A binder for this site on the DUF488 domain-containing protein from Clostridium has a mixed surface to cover: hydrophobic side chains on a helix and a nearby strand, bordered by charged and polar groups that need either water or a partner. All the structures and binding effects described here are computed, not measured at the bench.

The target sequence is: MSKGILYTSYFGNWRKWKQLDAFTVAICRKRPPHMNYDKEGIQELLELAPSEDLLKAYKNGLVSQDDFRNKFLDELDNIKSANTLFLIQSLLDKGVNICLLCYESNNDFCHRHIVAEIFDEAGYKIIKC

The starting 63-residue minibinder is: NLLEIYNSAKAKGLSYTETFRLLREEVAKMGSSEESKQEIAAVFREVSQDIKTGEYDKRKKRQ

Predicted structure:
């Protein structure tokens, strides 16, 4: 049985992620200007986005990347986030590809890579595109 | 179907935890058909909307 692939991508790379046969989810707190998620088929998952306070702390230089990672993982330790991760896992197990979207480019620090690491450690194939 | 299980649990006022216990049991029985994928995706969309609108937080007041 072939499990789905978890892709990570970013809004600016629309030529690539629009071509993916994937269930596309956005895990950021603010939508891009003029983006219609319903038209694009994007599911908004705020429960997998870092809190406003954590984002501010990081952007203001008050927490390191390692501190951000640990704090973000702590934020994900709740029933709503866990069940959303379960639903993503369920789709992957059935052979559905998933694409996690955020703003930052593939080589930049971003919480989507932390979410992808959860699935990588669980044995799923991860592809940055 | 899976969305019917979710909506029935909502109508009964089950907690989010109880609701997902039922969903996990049903998903474990499901195969990999296109219908099964669509059922999981439909529940996923509904759960995400309920989380975004705060529907589950409101259900606490019914207990």
């Amino acid at each position: 049985m072939s499990k789905g692939i978890l892709y990570t991508s970013y809004f600016g790379n629309w030529r690539k992620w629009k071509q993916l046969d994937a269930f596309t989810v956005a895990i950021c707190r603010k939508r891009p200007p003029h983006m219609n998620y319903d038209k694009e088929g994007i599911q908004e998952l705020l429960e997998l986005a870092p809190s406003e306070d954590l984002l501010k702390a990081y952007k203001n230089g008050l927490v390191s990347q390692d501190d951000f990672r640990n704090k973000f993982l702590d934020e994900l330790d709740n029933i709503k986030s866990a069940n959303t991760l379960f639903l993503i896992q369920s789709l992957l197990d059935k052979g559905v590809n998933i694409c996690l979207l955020c703003y930052e480019s593939n080589n930049d620090f971003c919480h989507r890579h932390i979410v992808a690491e959860i699935f990588d450690e669980a044995g799923y194939k991860i592809i940055k595109c | 179907n899976l969305l019917e299980i979710y909506n029935s649990a909502k109508a009964k006022g089950l907690s989010y935890t109880e609701t997902f216990r039922l969903l996990r049991e049903e998903v474990a029985k499901m195969g990999s058909s296109e219908e099964s994928k669509q059922e999981i995706a439909a529940v996923f969309r509904e759960v995400s909307q309920d989380i975004k609108t705060g529907e589950y937080d409101k259900r606490k007041k019914r207990q």

The first round puts isoleucine in place of both Val27 and Ala41. Val27, on the binder's second helix, touches target Phe86, and Ala41, on its third, touches target Phe23. The pair is predicted to be very helpful and is carried forward. Ile27 stays against Phe86, while Ile41 reaches target Leu91 as well as Phe23. Binder Tyr16 and Arg45 gain hydrogen bonds to target Asn83 and the Gly41 backbone, respectively, though binder Ile40 leaves target Ser90. Burying more hydrophobic surface is a likely reason, but neither mutation can be credited alone.

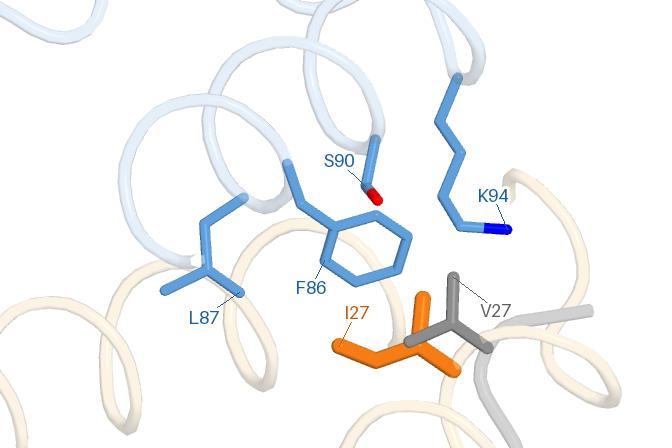
Isoleucine in place of Val27 near target Phe86, with the old side chain gray, the new one orange and target residues blue. Each close-up shows one of several predicted models, with close polar atoms joined by dashes; the text goes by what most predictions agree on, which may be fewer bonds.

Next come aspartate in place of Arg24 and proline in place of Asp57. Arg24, on the second helix, hydrogen-bonds to target Asn83 and lies against Phe86; Asp57, in a loop, now only grazes target Lys80. This variant underperforms badly in silico. Asp24 still touches Phe86, but both it and binder Tyr16 lack the hydrogen bonds to Asn83, and Pro57 makes no lasting contact. Aspartate may be too short, and proline may also constrain the loop.

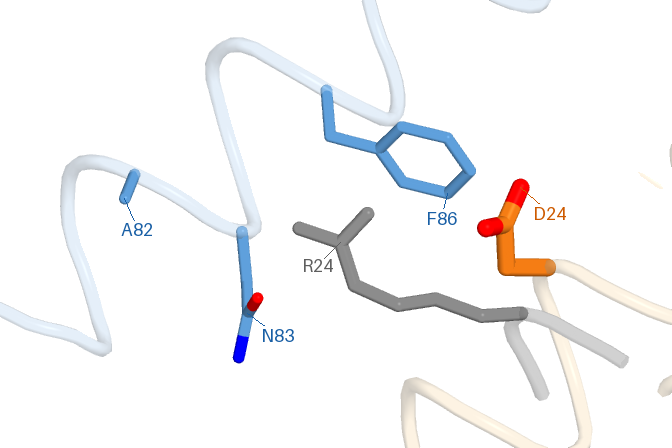
Aspartate in place of Arg24, beside target Asn83 and Phe86.

Tyrosine in place of Phe20 is paired with glycine in place of Ile41. Phe20, on the second helix, sits against target Asn83, Phe86 and Leu87, while Ile41 spans target Phe23 and Leu91. The combination is expected to hurt severely, and the binder can no longer be placed reliably. A buried hydroxyl could be costly, as could a glycine that removes packing and loosens the helix.

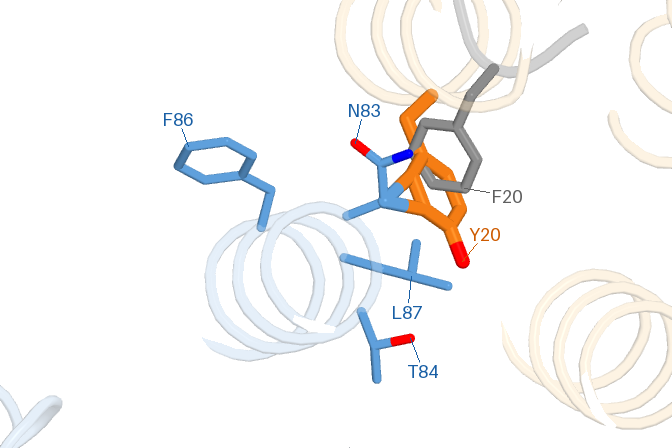
Tyrosine in place of Phe20, near target Asn83, Phe86 and Leu87.

On the third helix, valine goes in place of Ile40 and histidine in place of Phe44. Ile40 touches target Leu91 and Lys94, and Phe44 nestles among target Phe23, Leu45, Thr84, Leu87, Ile88 and Leu91. The result is predicted to be strongly deleterious, with no trustworthy bound arrangement. A polar ring probably suits that greasy pocket poorly, although the shorter valine may contribute.

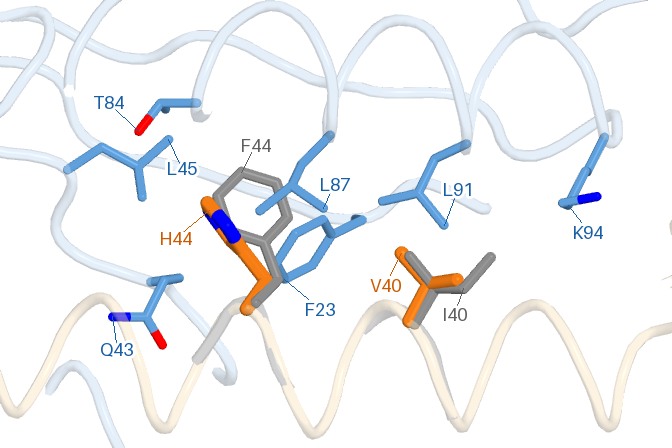
Histidine in place of Phe44 and valine in place of Ile40, overlaid on the earlier design's pose near target Phe23, Leu87 and Leu91.

Alanine in place of Arg45 changes a third-helix residue that lies against target Phe23 and hydrogen-bonds to target Gln43 and the Gly41 backbone. It is predicted to be harmful. Ala45 only brushes Gln43, and a new hydrogen bond from binder Ser48 to the backbone of target Glu44 apparently cannot make up for the arginine's contacts.

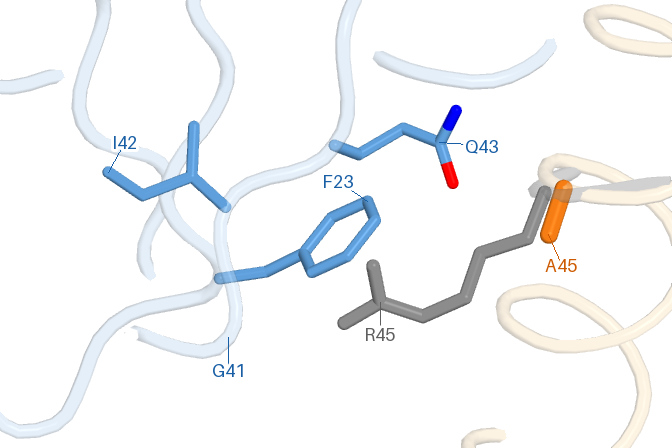
Alanine in place of Arg45, with target Phe23, Gly41 and Gln43.

Another round combines valine in place of Ile41, which contacts target Phe23 and Leu91, with phenylalanine in place of Asp57, which skims target Lys80. In silico, it greatly underperforms the best design so far. Val41 keeps both partners and Phe57 settles against Lys80, so the contacts do not explain the drop. Looser packing or the loss of a negative charge near the lysine might matter.

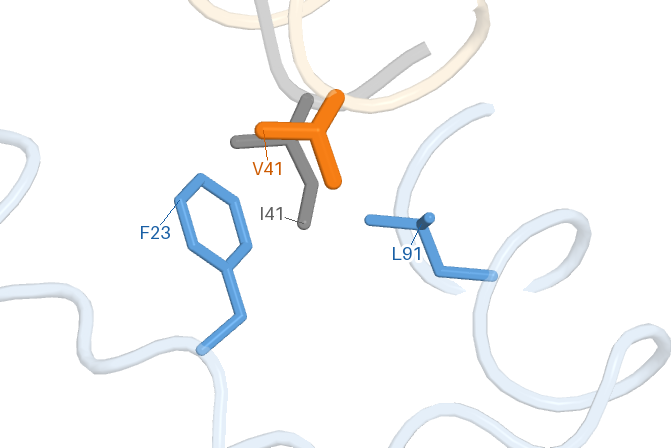
Valine in place of Ile41, next to target Phe23 and Leu91.

Tyrosine in place of Arg45 offers a ring and a hydroxyl where arginine meets target Phe23, Gly41 and Gln43. The mutation is expected to hurt. Tyr45 makes only glancing contact with Gln43, though binder Ser48 gains a hydrogen bond to that residue. Taken with the alanine result, this suggests that arginine's flexible reach and hydrogen-bond donors count for more than bulk.

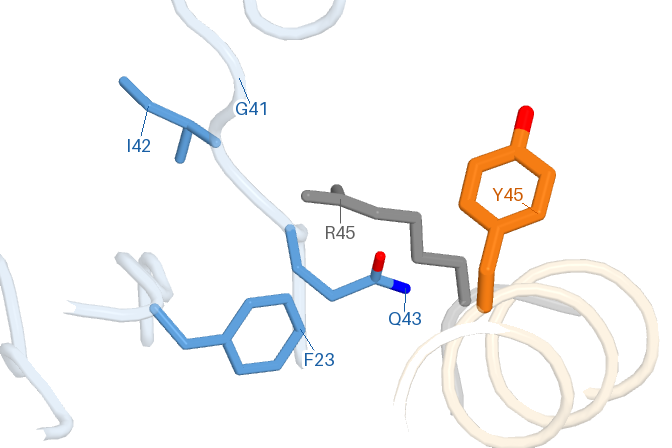
Tyrosine in place of Arg45, with target Phe23, Gly41 and Gln43.

In the loop between the second and third helices, glycine goes in place of Met30, whose backbone hydrogen-bonds to target Lys94. The change is predicted to be neutral and is not kept. Gly30 makes the same bond, which presumably needs no help from the side chain.

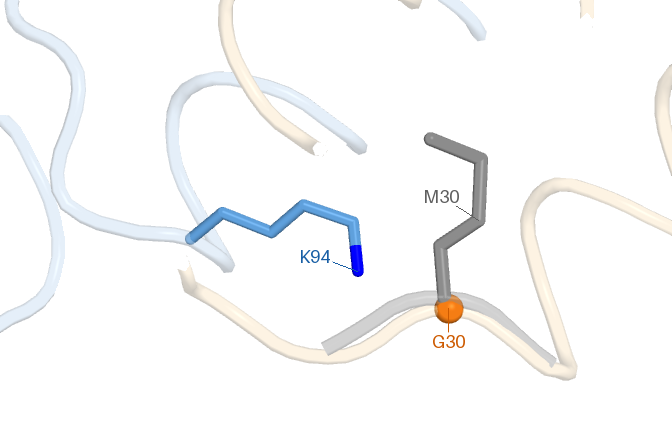
Glycine in place of Met30, near target Lys94.

Leucine in place of Ile51 reshapes a third-helix side chain resting on target Glu47 and Lys80. It outperforms the best design so far in silico and joins Ile27 and Ile41 in the design carried forward. Its partners are unchanged, so the contacts give no clear reason. Leucine's greater preference for helices, or a better fit against the nonpolar stems of those charged residues, may be responsible.

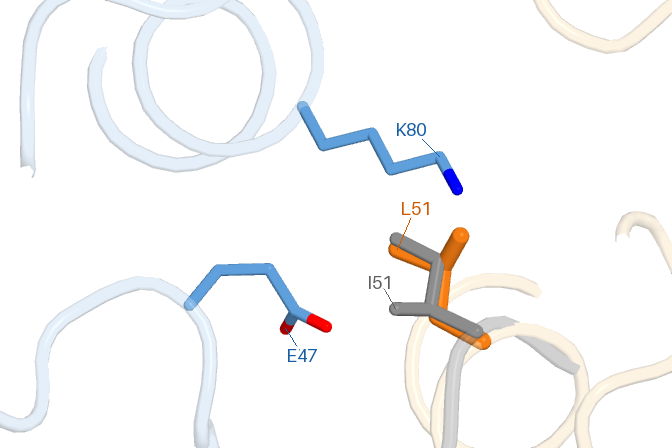
Leucine in place of Ile51, beside target Glu47 and Lys80.

One helical turn back, asparagine goes in place of Ser48, which touches target Gln43. The predicted effect is deleterious. Asn48 contacts target Leu45 instead, perhaps bringing a larger polar group too close to the hydrophobic pocket.

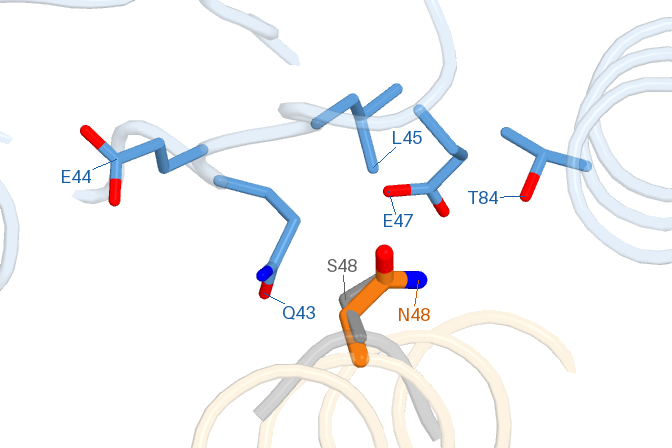
Asparagine in place of Ser48, near target Gln43, Glu44 and Leu45.

Phenylalanine in place of Leu51 brings an aromatic ring to the contact with target Glu47 and Lys80. This is expected to hurt a great deal. Phe51 touches both, but the distant binder Gly31 loses its backbone hydrogen bond to target Lys94. The larger ring may nudge the whole binder out of position.

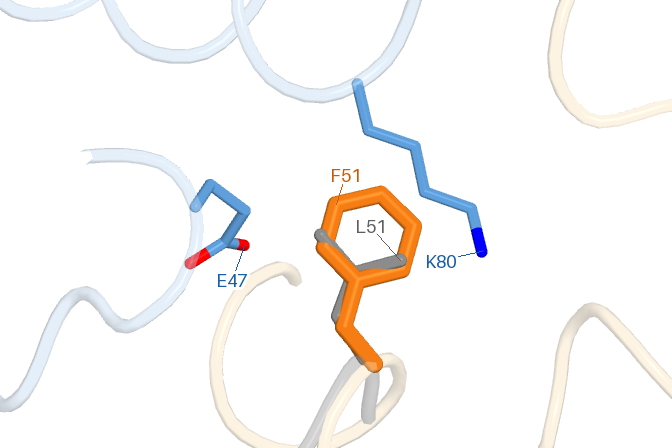
Phenylalanine in place of Leu51, beside target Glu47 and Lys80.

Methionine then goes in place of both Lys10 and Phe20. Lys10, on the first helix, has no persistent target contact, whereas Phe20 meets target Asn83, Phe86 and Leu87. Together the mutations are predicted to be harmful. Met10 also stays off the target, Met20 keeps only Asn83 and Leu87, and binder Ile27 loses Phe86 as well. Uncovering Phe86 may be the cost, though this round cannot separate the two mutations.

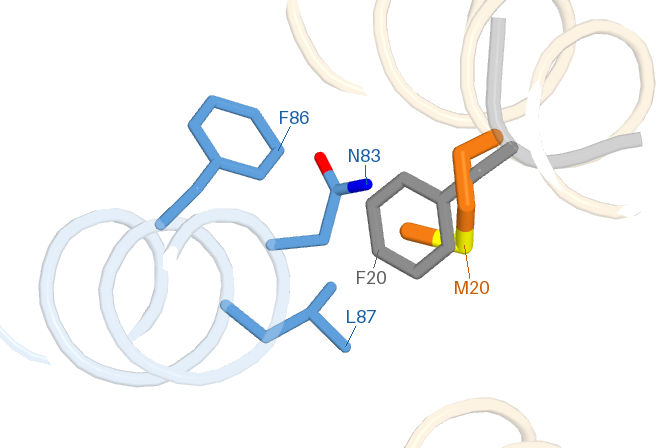
Methionine in place of Phe20, with target Asn83, Phe86 and Leu87.

Isoleucine in place of Gly31 adds a side chain where the binder's loop backbone hydrogen-bonds to target Lys94. The variant underperforms by a wide margin in silico. Ile31 has no stable contact, and neighboring binder Ser32 comes away from Lys94 too. Glycine probably allows a backbone turn that a branched residue cannot adopt.

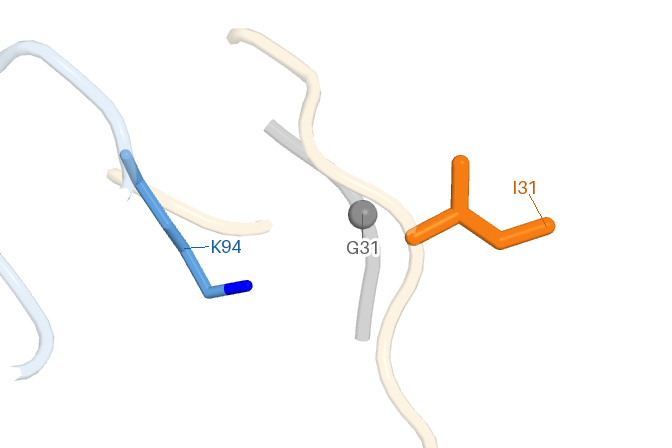
Isoleucine in place of Gly31, near target Lys94.

Glycine in place of Phe20 comes with methionine in place of Arg24. Both original residues contact target Asn83 and Phe86, and Phe20 also reaches Leu87. The pair is predicted to be very harmful, leaving the binding geometry uncertain. Removing a ring and a hydrogen-bond donor together plausibly undermines the second helix's hold.

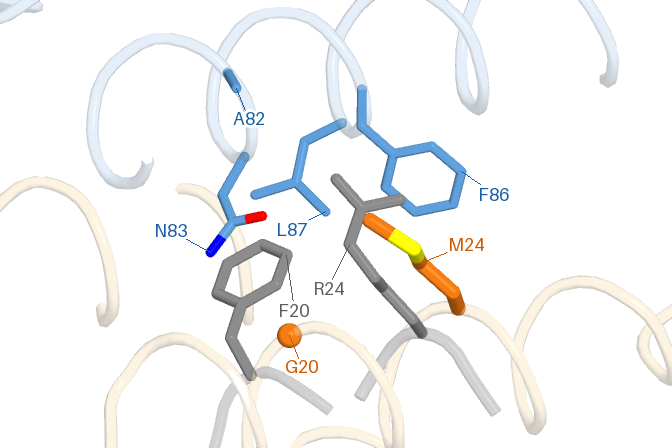
Methionine in place of Arg24 and glycine in place of Phe20, near target Asn83, Phe86 and Leu87.

Methionine in place of Phe20 is also tried alone, at the same contact with target Asn83, Phe86 and Leu87. It is predicted to be harmless, but brings no gain and is not kept. Met20 again gives up Phe86, while binder Ile27 now retains it. A flexible hydrophobic side chain seems sufficient here, which points to methionine in place of Lys10, alone or in combination, as the trouble in the double methionine variant.

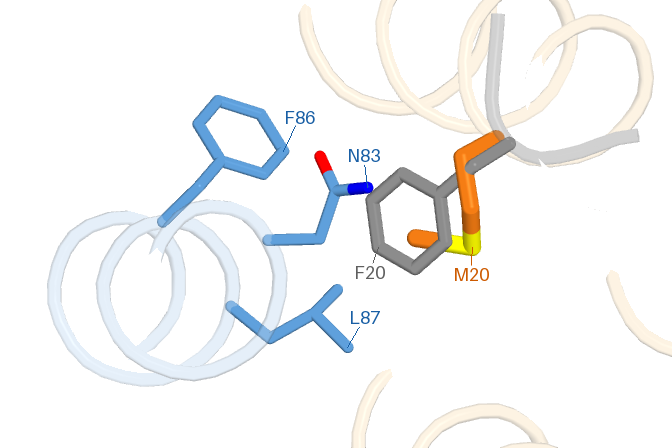
Methionine in place of Phe20 as a single mutation, with target Asn83, Phe86 and Leu87.

Leucine in place of Ile40 moves the branch point of a side chain touching target Leu91 and Lys94. It is expected neither to help nor to hurt, so isoleucine stays. Leu40 keeps both partners and adds target Ser90, a contact that apparently contributes little.

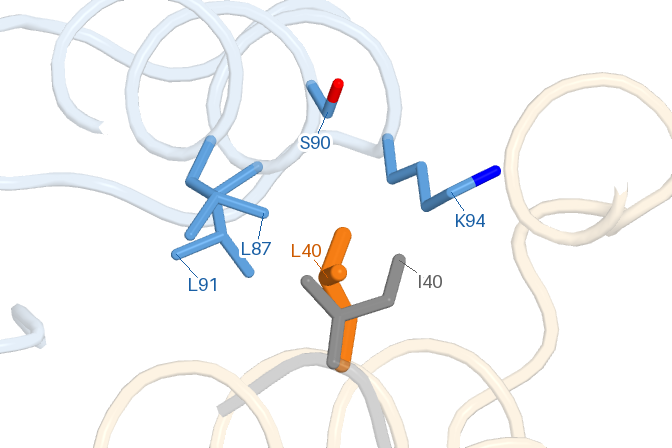
Leucine in place of Ile40, near target Ser90, Leu91 and Lys94.

The best design overall has isoleucine in place of Val27 and Ala41 and leucine in place of Ile51. It far outperforms the starting design in silico, and its interface is confidently predicted.

Its sequence is: NLLEIYNSAKAKGLSYTETFRLLREEIAKMGSSEESKQEIIAVFREVSQDLKTGEYDKRKKRQ

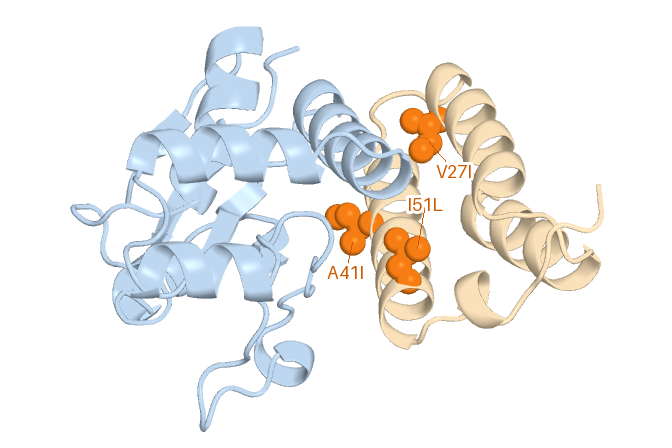
The final complex, with the target pale blue, the binder pale orange and the side chains that differ from the start as orange spheres.

For this target, the predictions favor a hydrophobic center: binder Phe44 in the pocket around target Leu87, Ile41 across target Phe23 and Leu91, and Ile27 on target Phe86, although these positions are only ever changed in paired mutations. Binder position 40 accepts isoleucine or leucine, position 20 accepts phenylalanine or methionine, and position 51 does best with leucine.

Around that center, they favor binder Arg45 reaching target Gly41 and Gln43, binder Tyr16 and Arg24 hydrogen-bonding to target Asn83, a small serine at binder position 48, and binder Gly31 presenting the loop backbone to target Lys94. They argue against an aromatic ring at binder position 51, a branched residue at 31, asparagine at 48, and alanine or tyrosine at 45. Less certainly, because the evidence comes from pairs, they also discourage polar groups or glycine in the hydrophobic center and the replacement of binder Lys10, Arg24 or Asp57.